Client: An arginine on a target loop, ringed by acidic binder side chains, marks this site on shikimate kinase from Eubacteriales.

The target sequence is: MDNIVLCGFMGSGKTVVGKELAKILGVKFVDTDELIEKEQGVAIKAIFAIHGEDYFRDLEYEVCKKIPEMKGVVVSTGGGAMTFERNVEAVKQGSKIVFLDASFDVICERIGDNTTRPLFQDREKAKKLYDERKEKYLSAADFVINGDMGARKTAMQIADIFR

The starting minibinder is: GLSEKLLKLAKKLVKNENYIKEFAEEFLKENPKDEKTIEFAARIALALVFGNGNEDAWDFLDALAEKYGDEIVLKAFFDYS

A model of the two together, with the target as the first chain:
Amino acid sequence: MDNIVLCGFMGSGKTVVGKELAKILGVKFVDTDELIEKEQGVAIKAIFAIHGEDYFRDLEYEVCKKIPEMKGVVVSTGGGAMTFERNVEAVKQGSKIVFLDASFDVICERIGDNTTRPLFQDREKAKKLYDERKEKYLSAADFVINGDMGARKTAMQIADIFR
Amino acid sequence: GLSEKLLKLAKKLVKNENYIKEFAEEFLKENPKDEKTIEFAARIALALVFGNGNEDAWDFLDALAEKYGDEIVLKAFFDYS
């Protein structure tokens, strides 16, 4: 079985869907952010604070290069991981990339968006940035799955593709 | 990049998120202009918001958006996710 690499925005349910999918298929579940934290011995926020984003993205790339060696696992990728071409190319041998396409409104709802706070008052600007980033996920994905459903239903649809 | 004082606060913040308020106050006082540094601060705050619902981190995100514009903070949000 190819590895199943899940990607998508925060709030798309990658980890929850991934754990459920791994259970349905009877395979291991791997989270790339957890692997980075385990290997570095510190939380990702510590890596960012001490070493910066470029250093973190290099560690992320190193983990992505290991995924083809895992053979038949479900992988949840960290935010933005599959928007970098080198990461997509690294996982591609022996893997299928599944984009959990959660709508902008559902992402906002799931992350507890507070429309009275300045960060989220300009929904049109936020939607534009969402659309630009979504294009990168769409370009990377082998399969696009409706991310607005519950985690179990989503996992079952993915499992049907790979059975 | 971060000043020596901000870097020291960031290291404390890694161990104890209650330092986010002190980090935020010093960051806004120093008023960095570098886009990469501002995005970095927003990402730290986002990690605490989504980790624990930290209210001081939310306040910092609001302050960053007000001071520097909402696009750089929104960009950090979508890149973090």
């Amino acid at each position: 079985m190819d590895n199943i690499v899940l990607c998508g925005f925060m709030g798309s349910g990658k980890t929850v869907v991934g754990k459920e999918l791994a259970k349905i298929l009877g395979v291991k579940f791997v989270d790339t952010d957890e692997l980075i934290e385990k290997e570095q011995g510190v939380a990702i926020k510590a890596i960012f604070a001490i070493h910066g984003e470029d250093y973190f993205r290099d560690l992320e790339y190193e983990v992505c290069k290991k995924i083809p060696e895992m053979k038949g696992v479900v992988v949840s990728t960290g935010g933005g991981a599959m928007t970098f071409e080198r990461n997509v190319e690294a996982v591609k041998q022996g893997s299928k990339i599944v984009f959990l396409d959660a709508s902008f409104d559902v992402i906002c709802e799931r992350i507890g968006d507070n429309t009275t706070r300045p960060l989220f008052q300009d929904r049109e600007k936020a939607k534009k940035l969402y659309d630009e980033r979504k294009e990168k996920y769409l370009s990377a994905a082998d399969f696009v799955i409706n991310g607005d459903m519950g985690a179990r239903k989503t996992a079952m649809q993915i499992a049907d593709i790979f059975r | 990049g971060l000043s020596e004082k901000l870097l020291k606060l960031a290291k404390k913040l890694v161990k104890n998120e209650n330092y986010i308020k002190e980090f935020a106050e010093e960051f806004l006082k120093e008023n960095p202009k570098d886009e990469k540094t501002i995005e970095f601060a927003a990402r730290i705050a986002l990690a605490l918001v989504f980790g624990n619902g930290n209210e001081d981190a939310w306040d910092f995100l609001d302050a960053l958006a007000e001071k520097y514009g909402d696009e750089i903070v929104l960009k950090a949000f979508f890149d973090y996710s």

Consultant: That arginine is the target's R117. All structures and outcomes here are computed, with no experimental check.

Client: What does F40E+Y80F do for the binder?

Consultant: Predicted binding is unchanged, so the starting design remains the current lead. F40 rests against the target's F48 and A49, whereas E40 only grazes its G52. Either ring at binder position 80 lies against target M10.

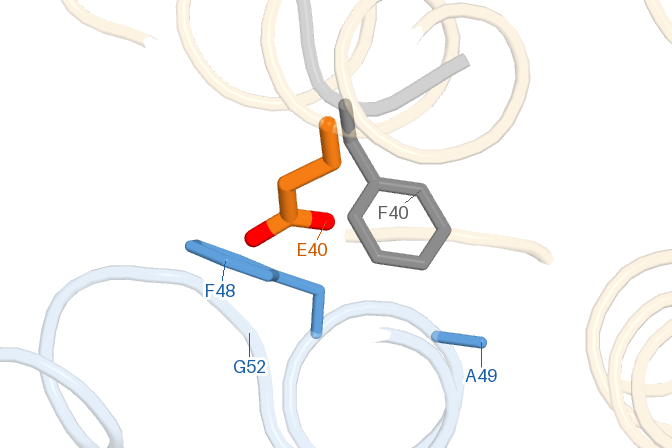
F40E is shown with the old side chain gray, the new one orange, and target F48, A49 and G52 blue. Only one of the repeated predictions is pictured each time, with dashes for its possible hydrogen bonds; the text counts only contacts that most of the models share.

Client: And F50E+D70E?

Consultant: It ranks about level and is set aside. F50 originally touches target M10 and I111, and D70 pairs with target K125. Neither glutamate can be placed reliably, so contacts cannot explain the result.

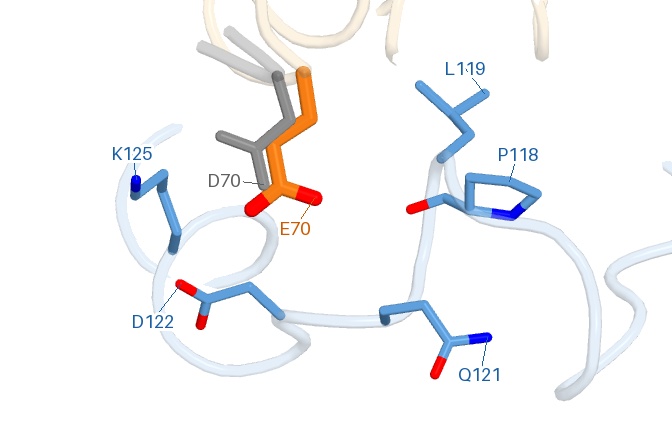
D70E is shown near target L119, D122 and K125.

Client: What about R43G+A65W?

Consultant: The prediction hardly moves, and the current lead stays. Glycine gives up a salt bridge to target E53, while tryptophan reaches target Q121, where alanine only brushed nearby L119. Loss and gain may cancel.

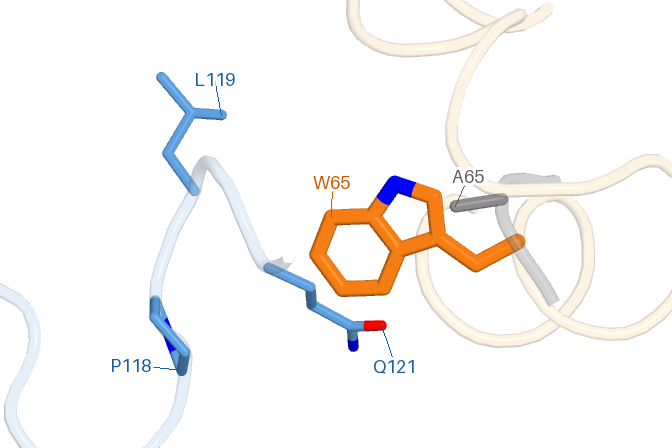
A65W is shown with target P118, L119 and Q121.

Client: How does I44V fare?

Consultant: It comes out even and is not kept. In this setting, neither side chain on helix 3 keeps a consistent hold on the target.

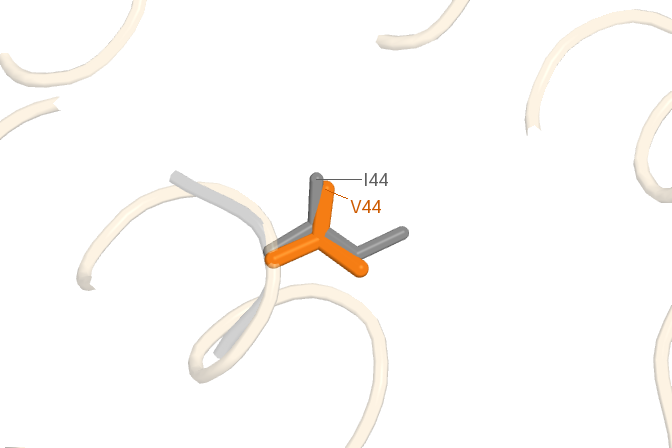
I44V is shown with no target residue close enough to draw.

Client: What happens with E39R+G51E?

Consultant: This variant comes out far ahead in the prediction and becomes the current lead. On helix 3, R39 turns a like-charge encounter with target E53 into a salt bridge, and E51 pairs with target K45 where glycine had no stable contact. Better charge matching probably explains the gain, though neither swap can be credited alone.

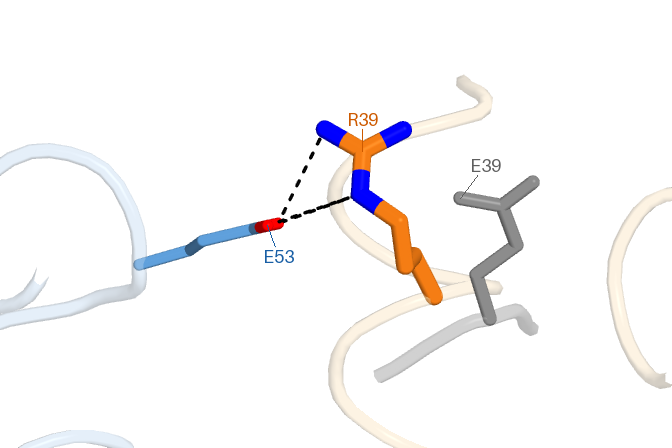
E39R is shown with target E53.

Client: On that background, what about F40S+D70E?

Consultant: Predicted binding is greatly improved, and both swaps carry forward. Serine gives up the ring's packing against target F48 and A49, while binder I44 gains contact with that alanine. E70 loses the bridge to target K125 and sits near its acidic D122. Less bulk may let helix 3 settle better, but these contacts do not clearly explain the gain.

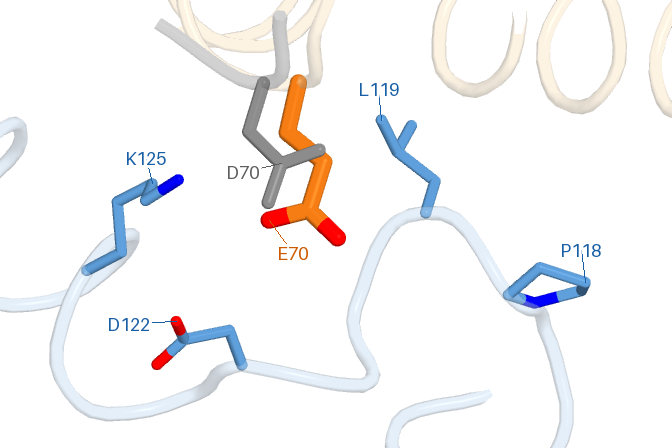
D70E is shown beside target P118, L119, D122 and K125.

Client: How about D62N+L74H?

Consultant: It ranks lower and is dropped. N62 loses the salt bridge to target R117. H74 hydrogen-bonds to the backbone of target L119 but lacks leucine's packing against that residue and L129. Either the lost charge or the thinner hydrophobic contact could be responsible.

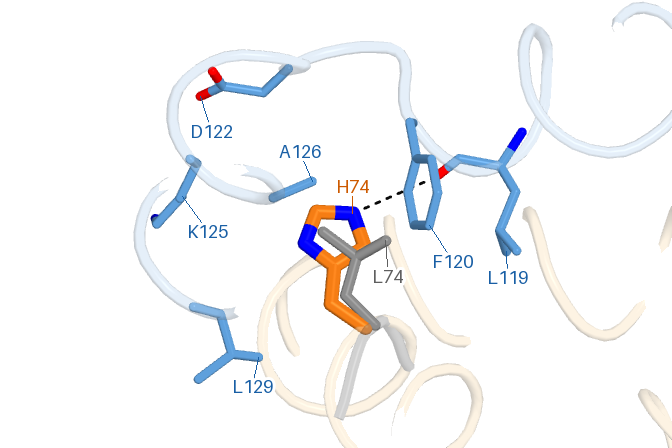
L74H is shown among target L119, F120, A126 and L129.

Client: And D59L by itself?

Consultant: It is predicted to weaken binding, so D59 stays. Leucine forfeits the salt bridge to target R117, and binder E55 loses its bridge too. The acids on helix 4 seem to hold that arginine together.

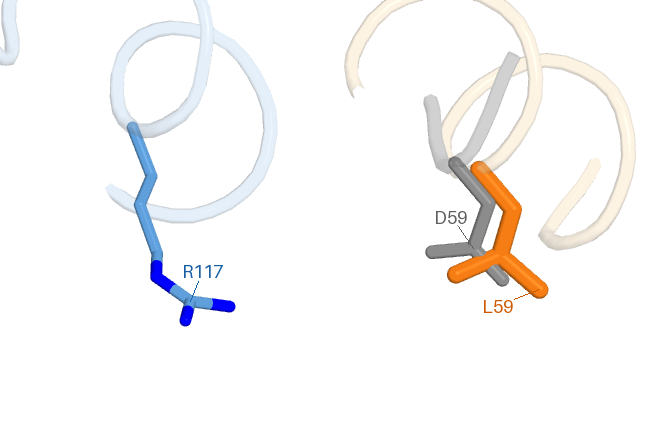
D59L is shown with target R117.

Client: What does V14W+Y80W do?

Consultant: It falls far behind in the prediction and is discarded. On helix 1, W14 keeps valine's contacts with target K45 and A46 and adds I50, while W80 still meets target M10. Binder S81 loses its hydrogen bond to the backbone of target G79, so the larger rings may disturb the fit.

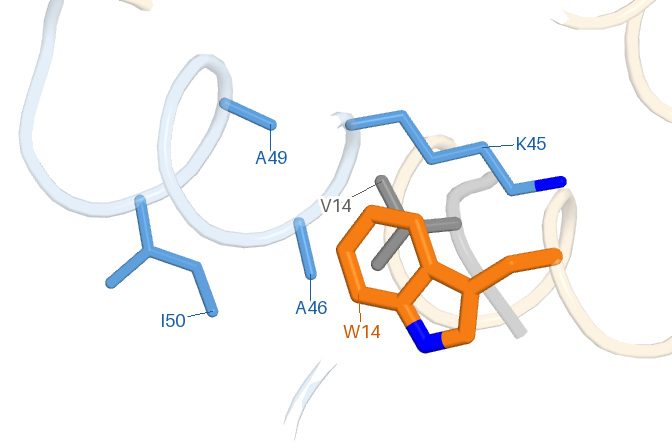
V14W is shown with target K45, A46, A49 and I50.

Client: What about D79Q?

Consultant: Predicted binding is reduced, so aspartate stays. From helix 5, D79 bridges the target's R57 and R133, whereas glutamine merely leans on R57. A negative charge appears to suit this pair of arginines.

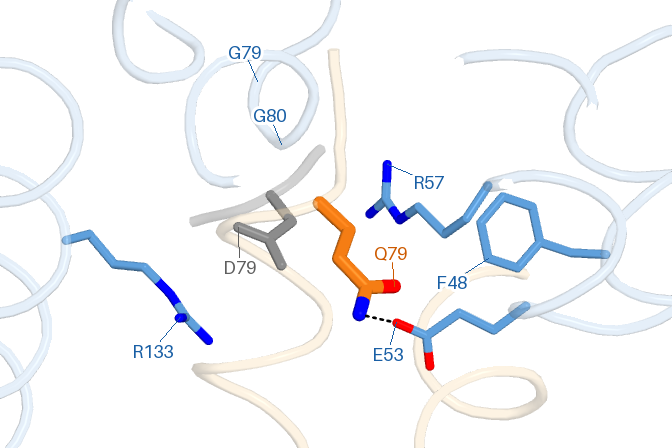
D79Q is shown with target R57, G80 and R133.

Client: And E70M?

Consultant: It ranks about the same, leaving E70 in place. Methionine trades a like-charge approach to target D122 for packing against D122 and K125, which suggests that the repulsion costs little.

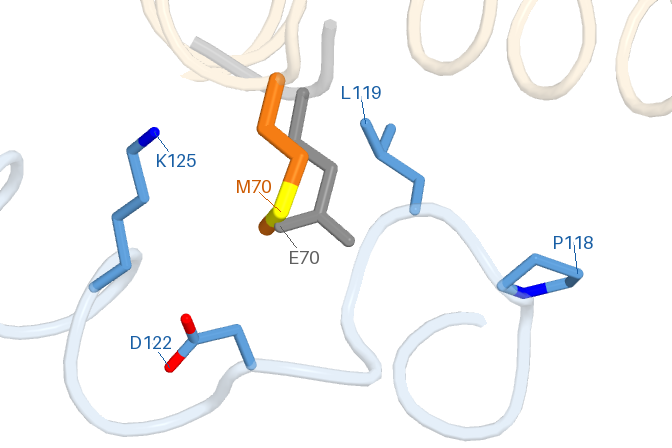
E70M is shown near target D122 and K125.

Client: How does S40N+I44M compare?

Consultant: It ranks far lower and is not kept. N40 hydrogen-bonds to the backbone of target E53, which serine only skims here. M44 retains isoleucine's contact with target A49 but loses F48. The longer side chains may unsettle helix 3, although their effects cannot be separated.

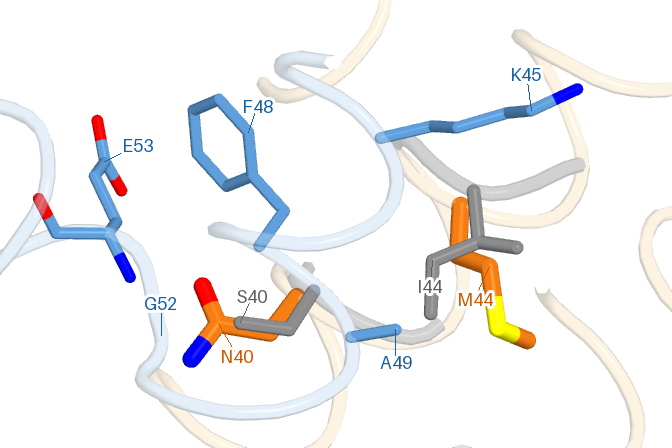
S40N+I44M is shown with target F48, A49, G52 and E53.

Client: What about S81H, at the binder's C terminus?

Consultant: Predicted binding is sharply reduced, so serine stays. S81 hydrogen-bonds to target D33 and the backbone of G79, while histidine only rests against target D33 and G78. A small hydroxyl probably fits these polar partners better than a ring.

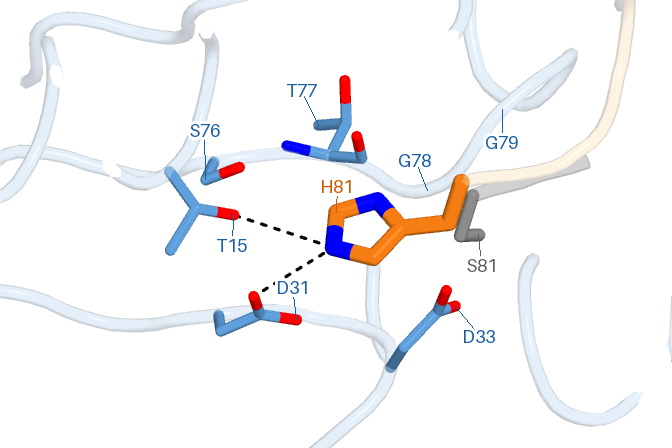
S81H is shown with target D33, G78 and G79.

Client: And K11H+E51P?

Consultant: This variant comes out far behind in the prediction and is dropped. Binder position 11 touches target I50 either way, but P51 loses the salt bridge to target K45. Proline may also distort helix 3.

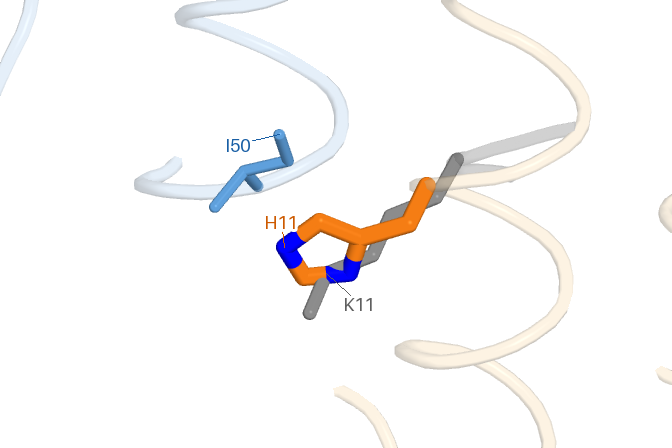
K11H is shown with target I50.

Client: What does I44V do in the current lead?

Consultant: It is predicted to strengthen binding and is carried forward. Valine meets target F48 and A49 just as isoleucine does, while contact with target K45 is gained by binder L48 and lost by V14. The same swap is neutral in the starting design, so the smaller side chain may help only once this position sits against the target.

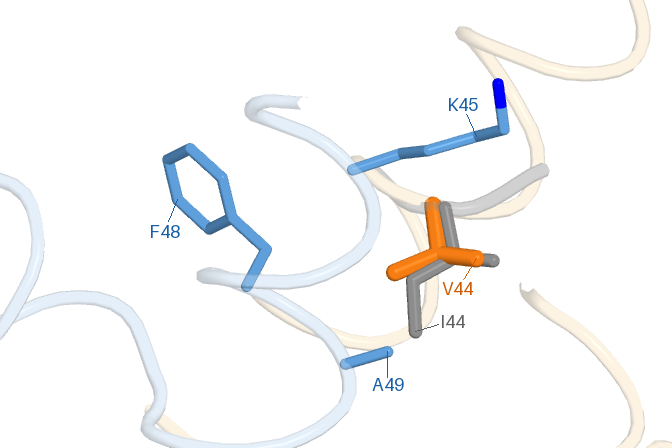
I44V is shown with target K45, F48 and A49.

Client: How about F50L+L74E?

Consultant: Predicted binding is unchanged, and neither swap is kept. L50 retains target M10 but loses I111, and E74 retains target F120 and A126 but loses L119 and L129. The contacts do not explain why these losses are tolerated.

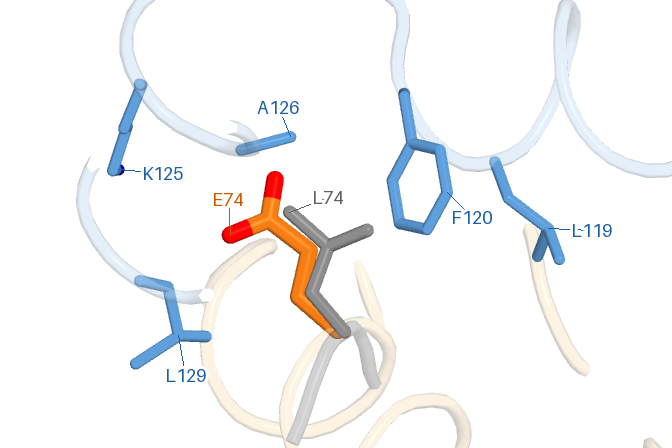
L74E is shown among target L119, F120, A126 and L129.

Client: And R39K+E70V?

Consultant: It comes out level, so the current lead stands. Lysine preserves the bridge to target E53, though it nears the target's positive R133. V70 exchanges a bridge to target K125 for packing and sheds the like-charge contact with D122, perhaps an even trade.

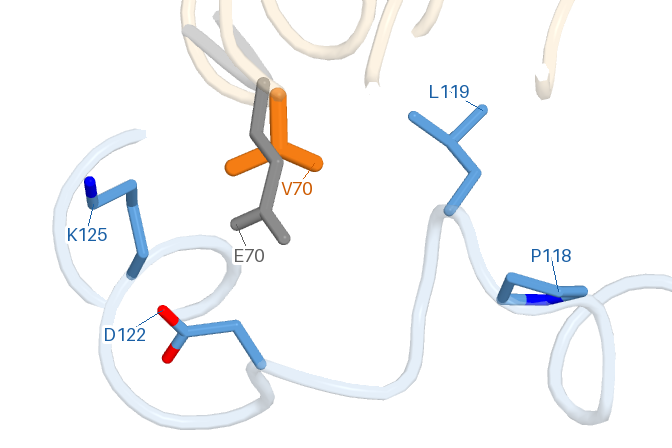
E70V is shown near target L119, D122 and K125.

Client: What does L2V+V14L do?

Consultant: It ranks about the same and is set aside. V2 loses a faint touch on target A49. L14 spreads from target A46 onto K45, A49 and I50, but packing lost elsewhere may offset that.

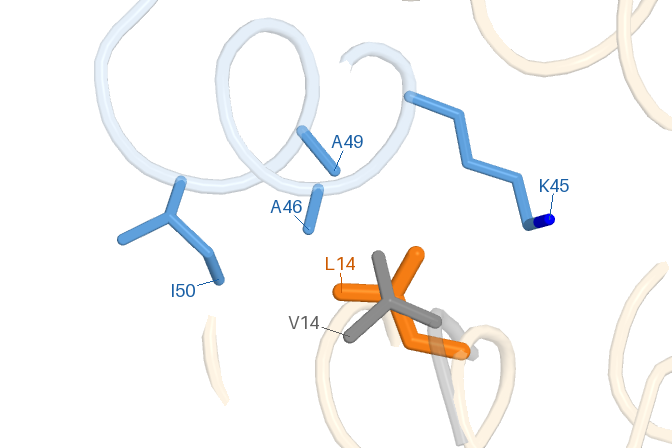
V14L is shown with target K45, A46, A49 and I50.

Client: Which variant ranks highest overall?

Consultant: The one carrying E39R+F40S+I44V+G51E+D70E, which ranks far above the start and has a confidently predicted interface.

Its sequence is: GLSEKLLKLAKKLVKNENYIKEFAEEFLKENPKDEKTIRSAARVALALVFENGNEDAWDFLDALAEKYGEEIVLKAFFDYS

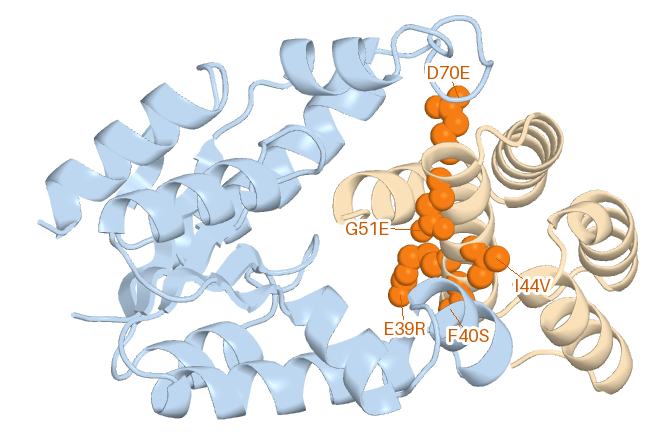
The final complex is shown with the target pale blue, the binder pale orange, and side chains that differ from the start as orange spheres.

Client: So what does this target want from a binder?

Consultant: The predictions favor matched charges: a positive side chain at binder position 39 for target E53, and acids at 51 for target K45, at 55, 59 and 62 for target R117, and at 79 for target R57 and R133. They also favor compact side chains, with serine at 40, valine at 44 against target F48 and A49, and serine at 81 for target D33.

Much of the modelled hydrophobic contact comes from binder W58, L74 and F77 around target F120, F78 against target F9, F104 and Y130, and F50 and Y80 against target M10. Binder position 70 accepts acidic or nonpolar side chains, and 50 and 74 show some tolerance.

The predictions argue against removing the charge at binder position 59 or 79, or putting histidine at 81. The pairs D62N+L74H, V14W+Y80W, S40N+I44M and K11H+E51P are also disfavored, though no single swap within them can be blamed.